The target is a polyketide cyclase/dehydrase.

Target sequence: MSVDAVTRLRLLAAGLHTTLYVEERLELPYDKVWAVASDLAGELPHLVPLLREFRVPSGDADRKRALAVGPLGCRSAFDVRLAPGWCLMQSRLVVGGMAAVPEGDGTRFAMLGAARPAALRPVQWAYGLGGRRGRAFIRKVALRAALRP

Starting binder sequence: HITIEDILKWLEAEAEEKYKKVEEAKANAKAPDAKFKKAEALENPEELLFFVEVLIFLAPFIPPINTKDKKSRLKKLQKQFKDIIKLLAAV

Predicted starting complex, target first:
């Protein structure tokens, strides 16, 4: 049996030594959940605090170069991999990821965030500790998925 | 070209705006969706607090931030966002 996307993300979070990993069962169809999560340009600014804009080039493929725009016009480039049920986004400073698989008539959804520089690990640990911020992210995904027709 | 002064002035303005949001939350405490709106209102001040705390942590490594003025303003902002979060939680 192959390793599903959520298990892959969990293993990646362990390898990144991040406290910002949360996994939850959502009582919503997979297609609605992933439609929200995968619409990076349309949805990430609503899901990620302080993200003003996420510009994704049109075109193919499972790999893209995106531009995140924050407060005061601050910009950061991200390498994005997006596939069914799997998304990984990396800049010089951070890694973000999402995974989803169908689970009965619902969805198992996971997210991670990690700081890449070792000097930022204490900050990253504090940010993820207790799971509150990861659960807030997932709650927003669920809310927006429930509102889709 | 964004300076540290620009960032601090932005955060100081955000703190003043969030104190106004505290008063709005008090005014809406009896609305049918008050619990949802309160939770939503808490999310932004918590993210701003985290951003301030990152700047405080990084200041020793970033000379433009590592001045008495900048560190004092960051400590004040830290206190203000903690206060805002406490006030919102009490509504």
């Amino acid at each position: 049996m192959s390793v599903d996307a959520v298990t892959r993300l969990r293993l990646l979070a362990a390898g990144l030594h991040t406290t910002l990993y949360v996994e939850e069962r959502l009582e919503l169809p997979y297609d609605k959940v992933w439609a929200v999560a995968s619409d990076l340009a349309g949805e990430l600014p609503h899901l990620v605090p302080l993200l003003r804009e996420f510009r994704v080039p049109s075109g193919d493929a499972d790999r893209k170069r995106a531009l995140a725009v924050g407060p005061l016009g601050c910009r950061s480039a991200f390498d994005v991999r997006l596939a069914p049920g799997w998304c990984l986004m990396q800049s010089r400073l951070v890694v973000g990821g999402m995974a989803a698989v169908p689970e009965g008539d619902g969805t198992r959804f996971a997210m991670l965030g990690a700081a890449r520089p070792a000097a930022l690990r204490p900050v990253q640990w504090a940010y993820g500790l207790g799971g509150r911020r990861g659960r807030a992210f997932i709650r927003k995904v669920a809310l927006r998925a429930a509102l889709r027709p | 070209h964004i300076t540290i002064e620009d960032i601090l002035k932005w955060l100081e303005a955000e703190a003043e705006e969030k104190y106004k949001k505290v008063e709005e939350a008090k005014a809406n405490a009896k609305a049918p969706d008050a619990k949802f709106k309160k939770a939503e209102a808490l999310e932004n001040p918590e993210e701003l607090l985290f951003f301030v705390e990152v700047l405080i942590f990084l200041a020793p490594f970033i000379p433009p931030i590592n001045t008495k003025d900048k560190k004092s303003r960051l400590k004040k902002l830290q206190k203000q966002f903690k206060d805002i979060i406490k006030l919102l939680a009490a509504v």

All structures and effects on binding described here are computed predictions, not laboratory measurements.

In round 1, what do Glu47→Thr and Lys70→Val do to the starting binder?

Prediction: The pair ranks better and becomes the current lead. The starting design has no reliable placement on the target, but now Thr47, in binder helix 2, rests against target Pro49 and Leu50. Val70, in helix 3, makes no lasting contact. Threonine plausibly suits this nonpolar loop better than charged glutamate, though neither edit is tested alone.

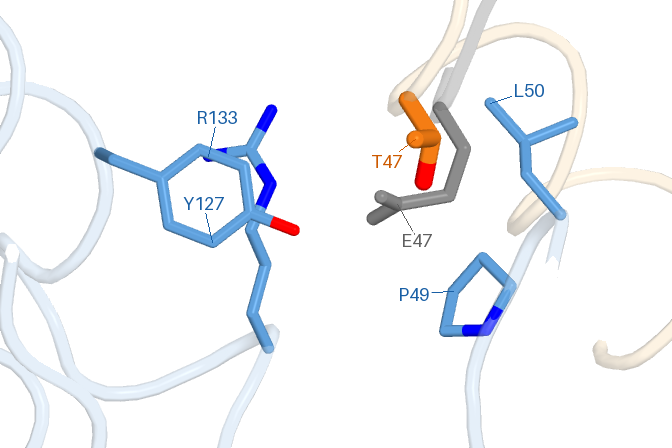
Glu47→Thr, with the old side chain in gray, the new one in orange, and target Pro49, Leu50, Tyr127 and Arg133 in blue. Dashes in these pictures mark polar contacts in a single prediction; the discussion ignores those that don't recur across predictions.

How does the current lead respond to Ile2→Leu and Phe50→Met in round 2?

Prediction: The calculation disfavors the pair. In the lead, binder loop residue Ile2 meets target Leu72 and Cys74, while Phe50 in helix 2 meets target Val123 and Tyr127. The variant cannot be placed reliably. Both replacements remain hydrophobic, suggesting that shape matters at one or both positions.

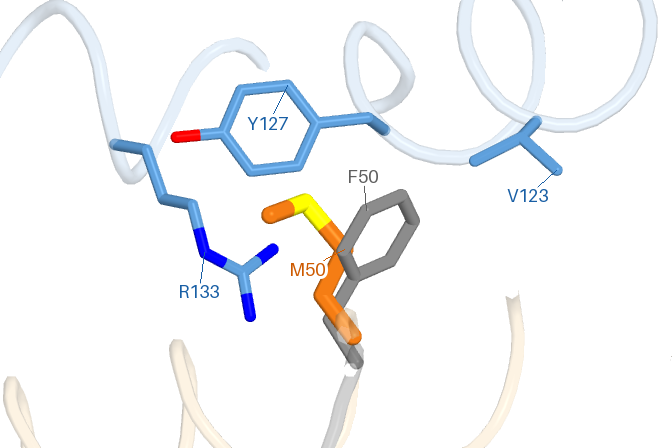
Phe50→Met beside target Val123, Tyr127 and Arg133.

What follows from Trp10→Met in round 3?

Prediction: The design ranks far worse. Trp10, in binder helix 1, lies against target Leu50, Pro71 and Leu72, and with methionine no convincing complex emerges. A thin, flexible chain probably cannot cover these loop residues as the broad indole ring does.

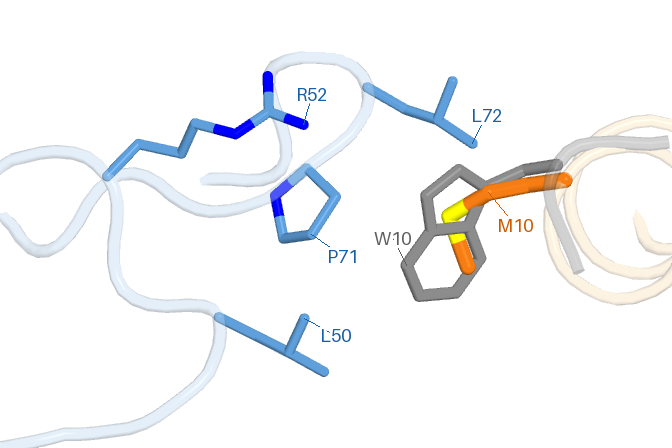
Trp10→Met near target Leu50, Arg52, Pro71 and Leu72.

How does Phe51→Ile fare in round 4?

Prediction: It is a large predicted gain and joins the current lead. Phe51, in binder helix 2, has no persistent target contact, and Ile51 only grazes target Leu50. Elsewhere, binder Lys35 now reaches target Leu143, and binder Phe36 reaches target His46 and Lys140. The smaller side chain may let the whole helix seat more closely.

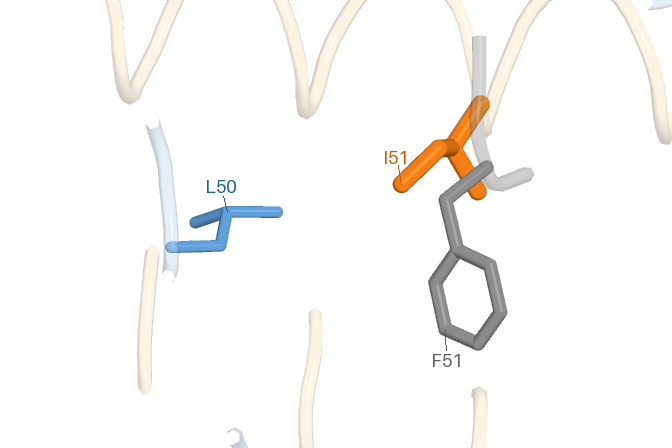
Phe51→Ile next to target Leu50.

What happens with Ile2→Tyr and Phe36→Glu in round 5?

Prediction: The calculation strongly disfavors them. Binder Ile2 only brushes target Leu72 and Cys74 in the current lead, whereas Phe36 in helix 2 nestles among target His46, Lys140, Leu143 and Arg144. The variant has no dependable placement. Losing that ring is a likely cause, but the tyrosine may contribute.

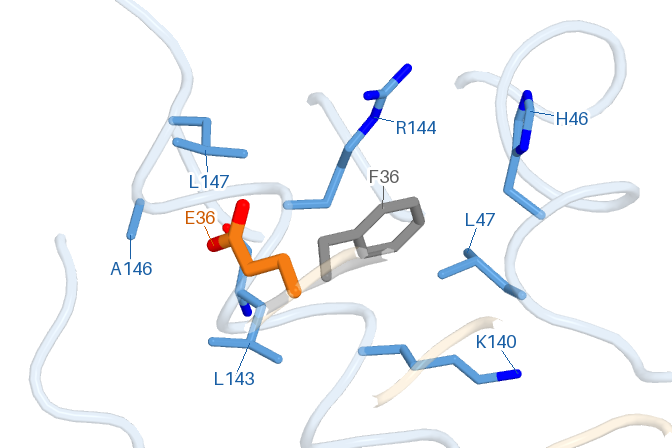
Phe36→Glu overlaid on the earlier pose, near target His46, Lys140, Leu143 and Arg144.

Where do Pro32→Gly and Phe36→Asp rank in round 6?

Prediction: They rank far worse than the current lead. Binder loop residue Pro32 lightly touches target Leu147 before the edits, and afterward the whole arrangement is uncertain. Glycine may loosen the loop, and short, charged aspartate probably cannot replace Phe36's packing, even with target Lys140 and Arg144 nearby.

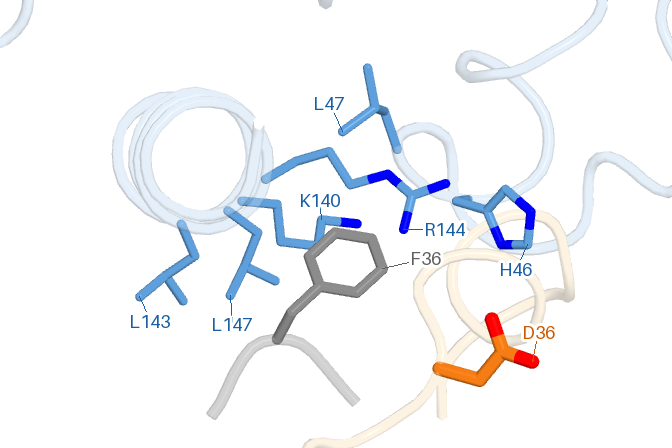
Phe36→Asp overlaid on the earlier pose, near target His46, Lys140, Leu143 and Arg144.

What is the effect of Glu43→Gly in round 7?

Prediction: It is predicted to diminish binding greatly. Glu43, in binder helix 2, leans on target Pro49 and forms a salt bridge with target Lys140, which glycine scarcely reaches. Binder Lys35, Ala39 and Glu40 also lose their packing against target Leu143, Lys140 and His46, respectively. In this sequence, the edit appears to unsettle a stretch of the helix.

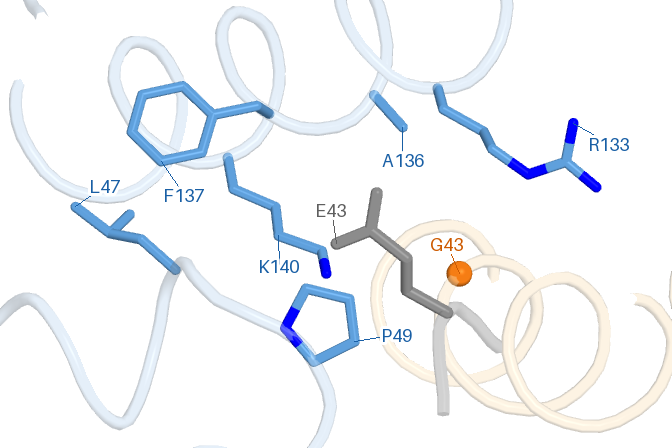
Glu43→Gly with target Leu47, Pro49 and Lys140.

How do Glu40→His and Phe50→Thr compare with the current lead in round 8?

Prediction: They bring a large predicted loss. Glu40, in binder helix 2, hydrogen-bonds to target His46, while His40 finds no steady partner. Binder Thr50 keeps target Tyr127 and adds a hydrogen bond to Arg133, but lacks the ring's contacts with Val123 and Ala126. Binder Lys35 and Phe36 lose contacts too, so the new bond seems insufficient compensation.

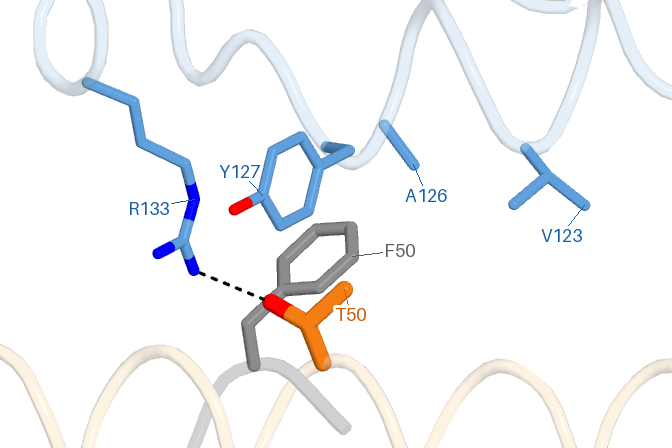
Phe50→Thr facing target Val123, Ala126, Tyr127 and Arg133.

What does Thr47→Val do in round 9?

Prediction: It is predicted to destabilize the complex. Binder Val47 retains target Pro49 but loses Leu50, and the contacts that binder Lys35 and Phe36 gained in round 4 disappear. Since valine and threonine are similar in size, the hydroxyl may help position the helix.

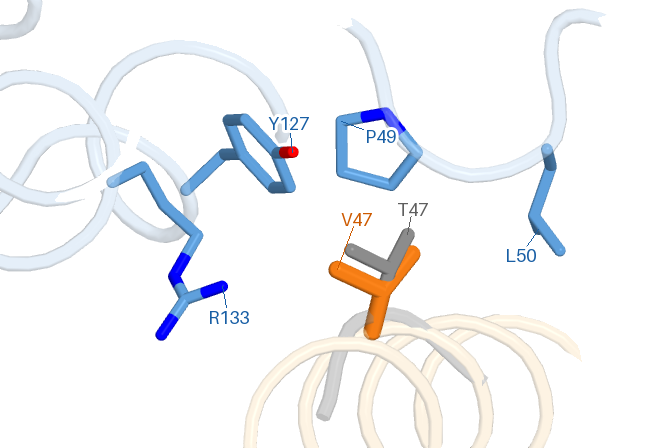
Thr47→Val among target Pro49, Leu50, Tyr127 and Arg133.

What comes of Phe36→Ser and Phe50→Trp in round 10?

Prediction: The variant ranks far worse. In the lead, binder Phe36 sits by target His46 and Leu143, and Phe50 by target Val123, Ala126 and Tyr127. With both replaced, no clear docking remains. Serine may be too small or tryptophan too bulky, but the effects cannot be separated.

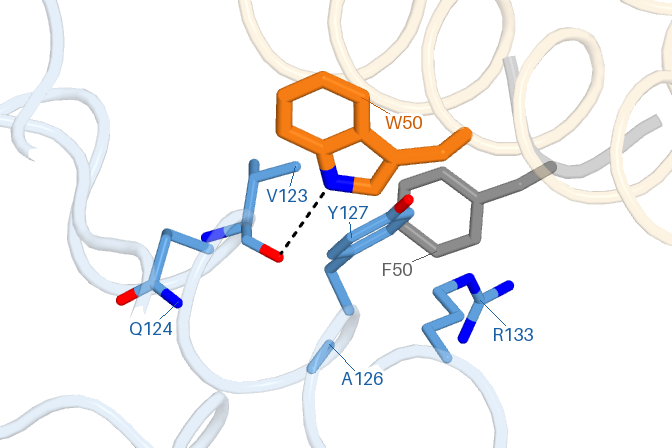
Phe50→Trp beside target Val123, Ala126 and Tyr127.

How are Ile7→Phe and Glu43→Trp judged in round 11?

Prediction: They are heavily disfavored by the calculation. Ile7, in binder helix 1, skims target Leu72, and binder Glu43 pairs with target Lys140. The variant has no trustworthy placement, perhaps because one or both large rings crowd the interface.

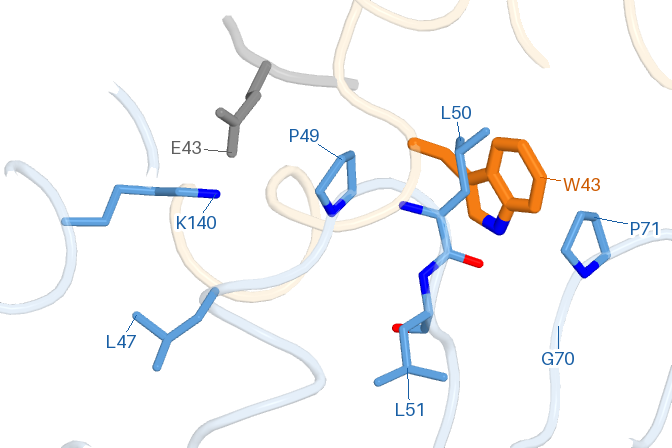
Glu43→Trp overlaid on the earlier pose, near target Leu47, Pro49, Leu50 and Lys140.

What results from Trp10→Glu and Phe36→Val in round 12?

Prediction: The edits are predicted to destabilize the complex severely. They remove the binder rings that cover target Leu50, Pro71 and Leu72 and the patch around target His46 and Leu143, leaving the binder's position unresolved. This fits round 3, although either edit could contribute.

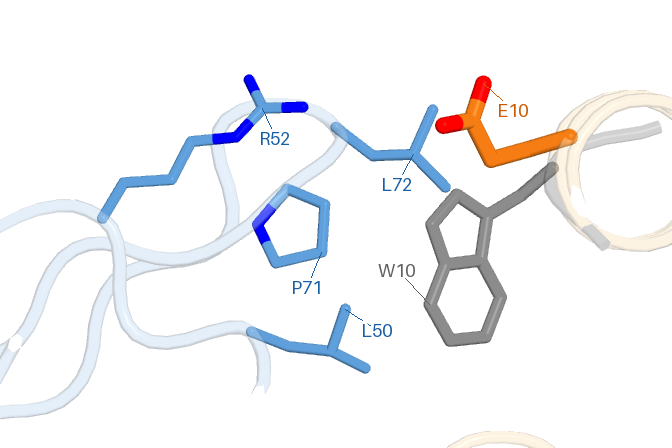
Trp10→Glu near target Leu50, Arg52, Pro71 and Leu72.

Where does Asp6→Phe rank in round 13?

Prediction: It ranks about level with the current lead and is not kept. Asp6, in binder helix 1, hardly reaches target Leu72, while phenylalanine packs against it. However, binder Trp10 loses target Leu50, so the two changes may cancel.

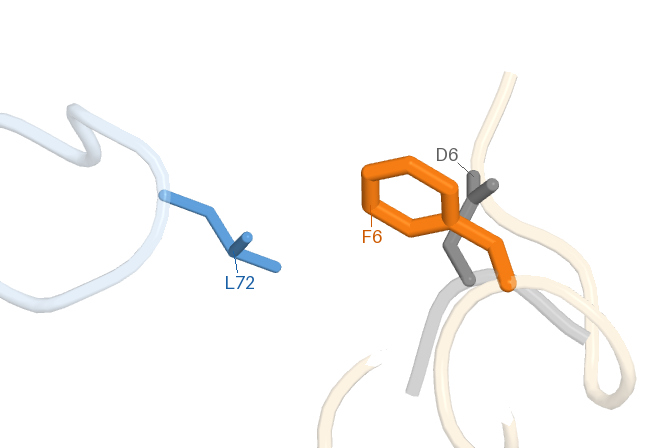
Asp6→Phe next to target Leu72.

How do Phe36→Glu and Asn44→Val fare in round 14?

Prediction: The pair is a predicted loss. The binder shifts, and Glu36 forms a salt bridge with target Arg139 instead of occupying the ring's site. Val44, in binder helix 2, still touches target Leu50 but lacks asparagine's hydrogen bond to its backbone. Binder Ile2 and Phe57 gain target Cys74 and Ala119, respectively, while binder Lys35, Ala39 and Glu40 lose interactions, apparently an unfavorable trade.

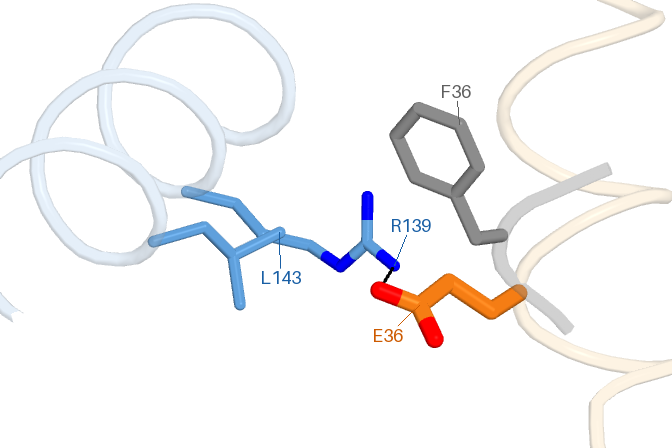
Phe36→Glu near target Arg139 and Leu143, with the old binder overlaid on the new pose.

What follows from Ala89→Lys in round 15?

Prediction: The design ranks far worse. Neither residue at this site in binder helix 3 keeps contact with the target, yet binder Lys35 loses target Leu143, and binder Phe36 loses target His46 and Lys140. The local contacts do not explain this distant effect.

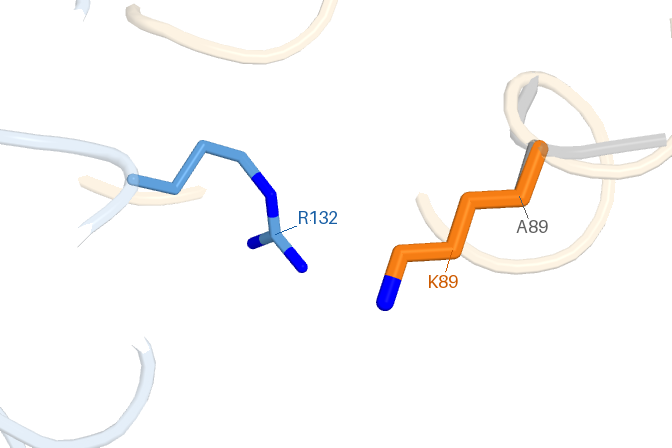
Ala89→Lys with target Arg132, the old binder overlaid on the new pose.

What happens with Glu43→Gly and Leu87→Gln in round 16?

Prediction: Together they are predicted to boost binding greatly, and both enter the current lead. Binder Gly43 gives up the salt bridge and only brushes target Pro49 and Lys140. Position 87, in binder helix 3, has no sustained target contact before or after. Since Glu43→Gly alone ranks far worse, Leu87→Gln makes the difference in this pairing, though the contacts do not show how.

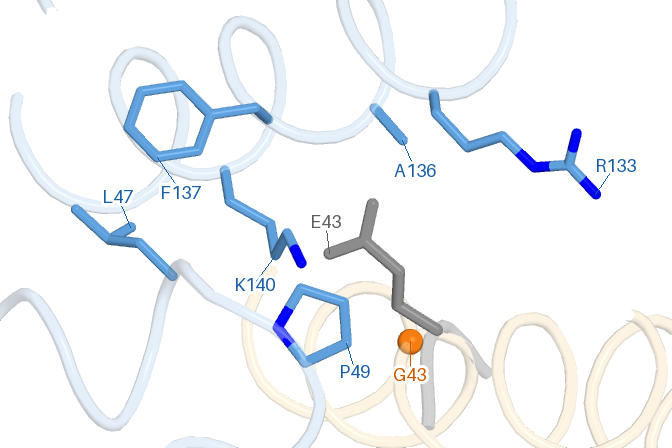
Glu43→Gly beside target Leu47, Pro49 and Lys140.

How does the current lead respond to Glu14→Arg and Leu48→Phe in round 17?

Prediction: The calculation strongly disfavors the pair. Glu14, in binder helix 1, forms a salt bridge with target Arg52, and Leu48, in helix 2, rests on target Leu50. The variant cannot be docked with confidence. Charge repulsion, crowding by the ring, or both could be responsible.

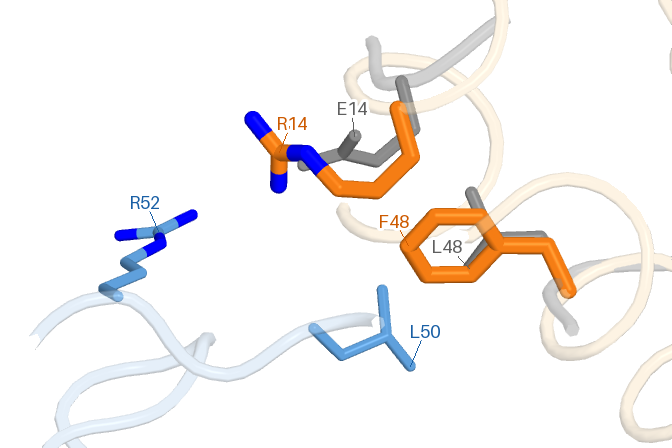
Glu14→Arg and Leu48→Phe overlaid on the earlier pose, with target Leu50 and Arg52.

The best design overall comes from round 16 and carries Glu43→Gly, Glu47→Thr, Phe51→Ile, Lys70→Val and Leu87→Gln. It ranks far better than the start, and its interface is predicted with confidence.

Final binder sequence: HITIEDILKWLEAEAEEKYKKVEEAKANAKAPDAKFKKAEALGNPETLLFIVEVLIFLAPFIPPINTKDVKSRLKKLQKQFKDIIKQLAAV

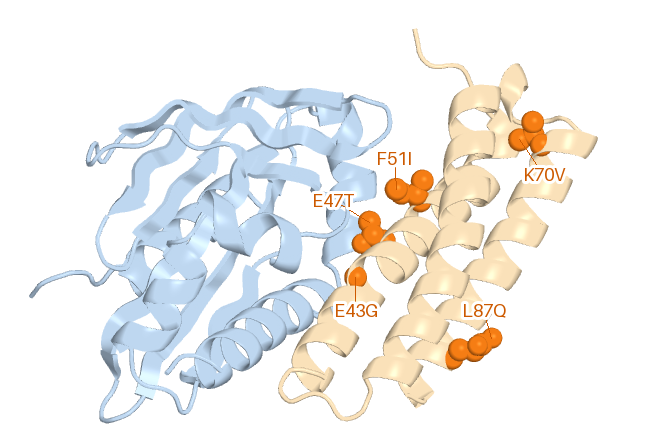
The final complex, with the target in pale blue, the binder in pale orange and side chains that differ from the start as orange spheres.

Against this target, the predictions favor aromatic anchors on the binder's first two helices: Trp10 on target Leu50, Pro71 and Leu72; Phe36 among target His46, Lys140, Leu143 and Arg144; and Phe50 on target Val123, Ala126 and Tyr127. Binder Lys35, Ala39, Leu48 and Val54 extend this packing. Isoleucine is preferred to phenylalanine at binder position 51, and threonine to valine at 47, where it meets target Pro49 and Leu50 and, in the final design, hydrogen-bonds to target Tyr127.

The favored design also matches the target's polar groups. Binder Glu14 and Glu46 pair with target Arg52 and Arg132, while binder Glu40 and Asn44 hydrogen-bond to target His46 and the Leu50 backbone, respectively.

The predictions weigh against replacing the aromatic anchors, reversing the charge at binder position 14, or adding bulk at 7, 43 or 48, though of these only Trp10 is tested alone. They also disfavor lysine at binder position 89, and favor Gly43 only alongside Gln87.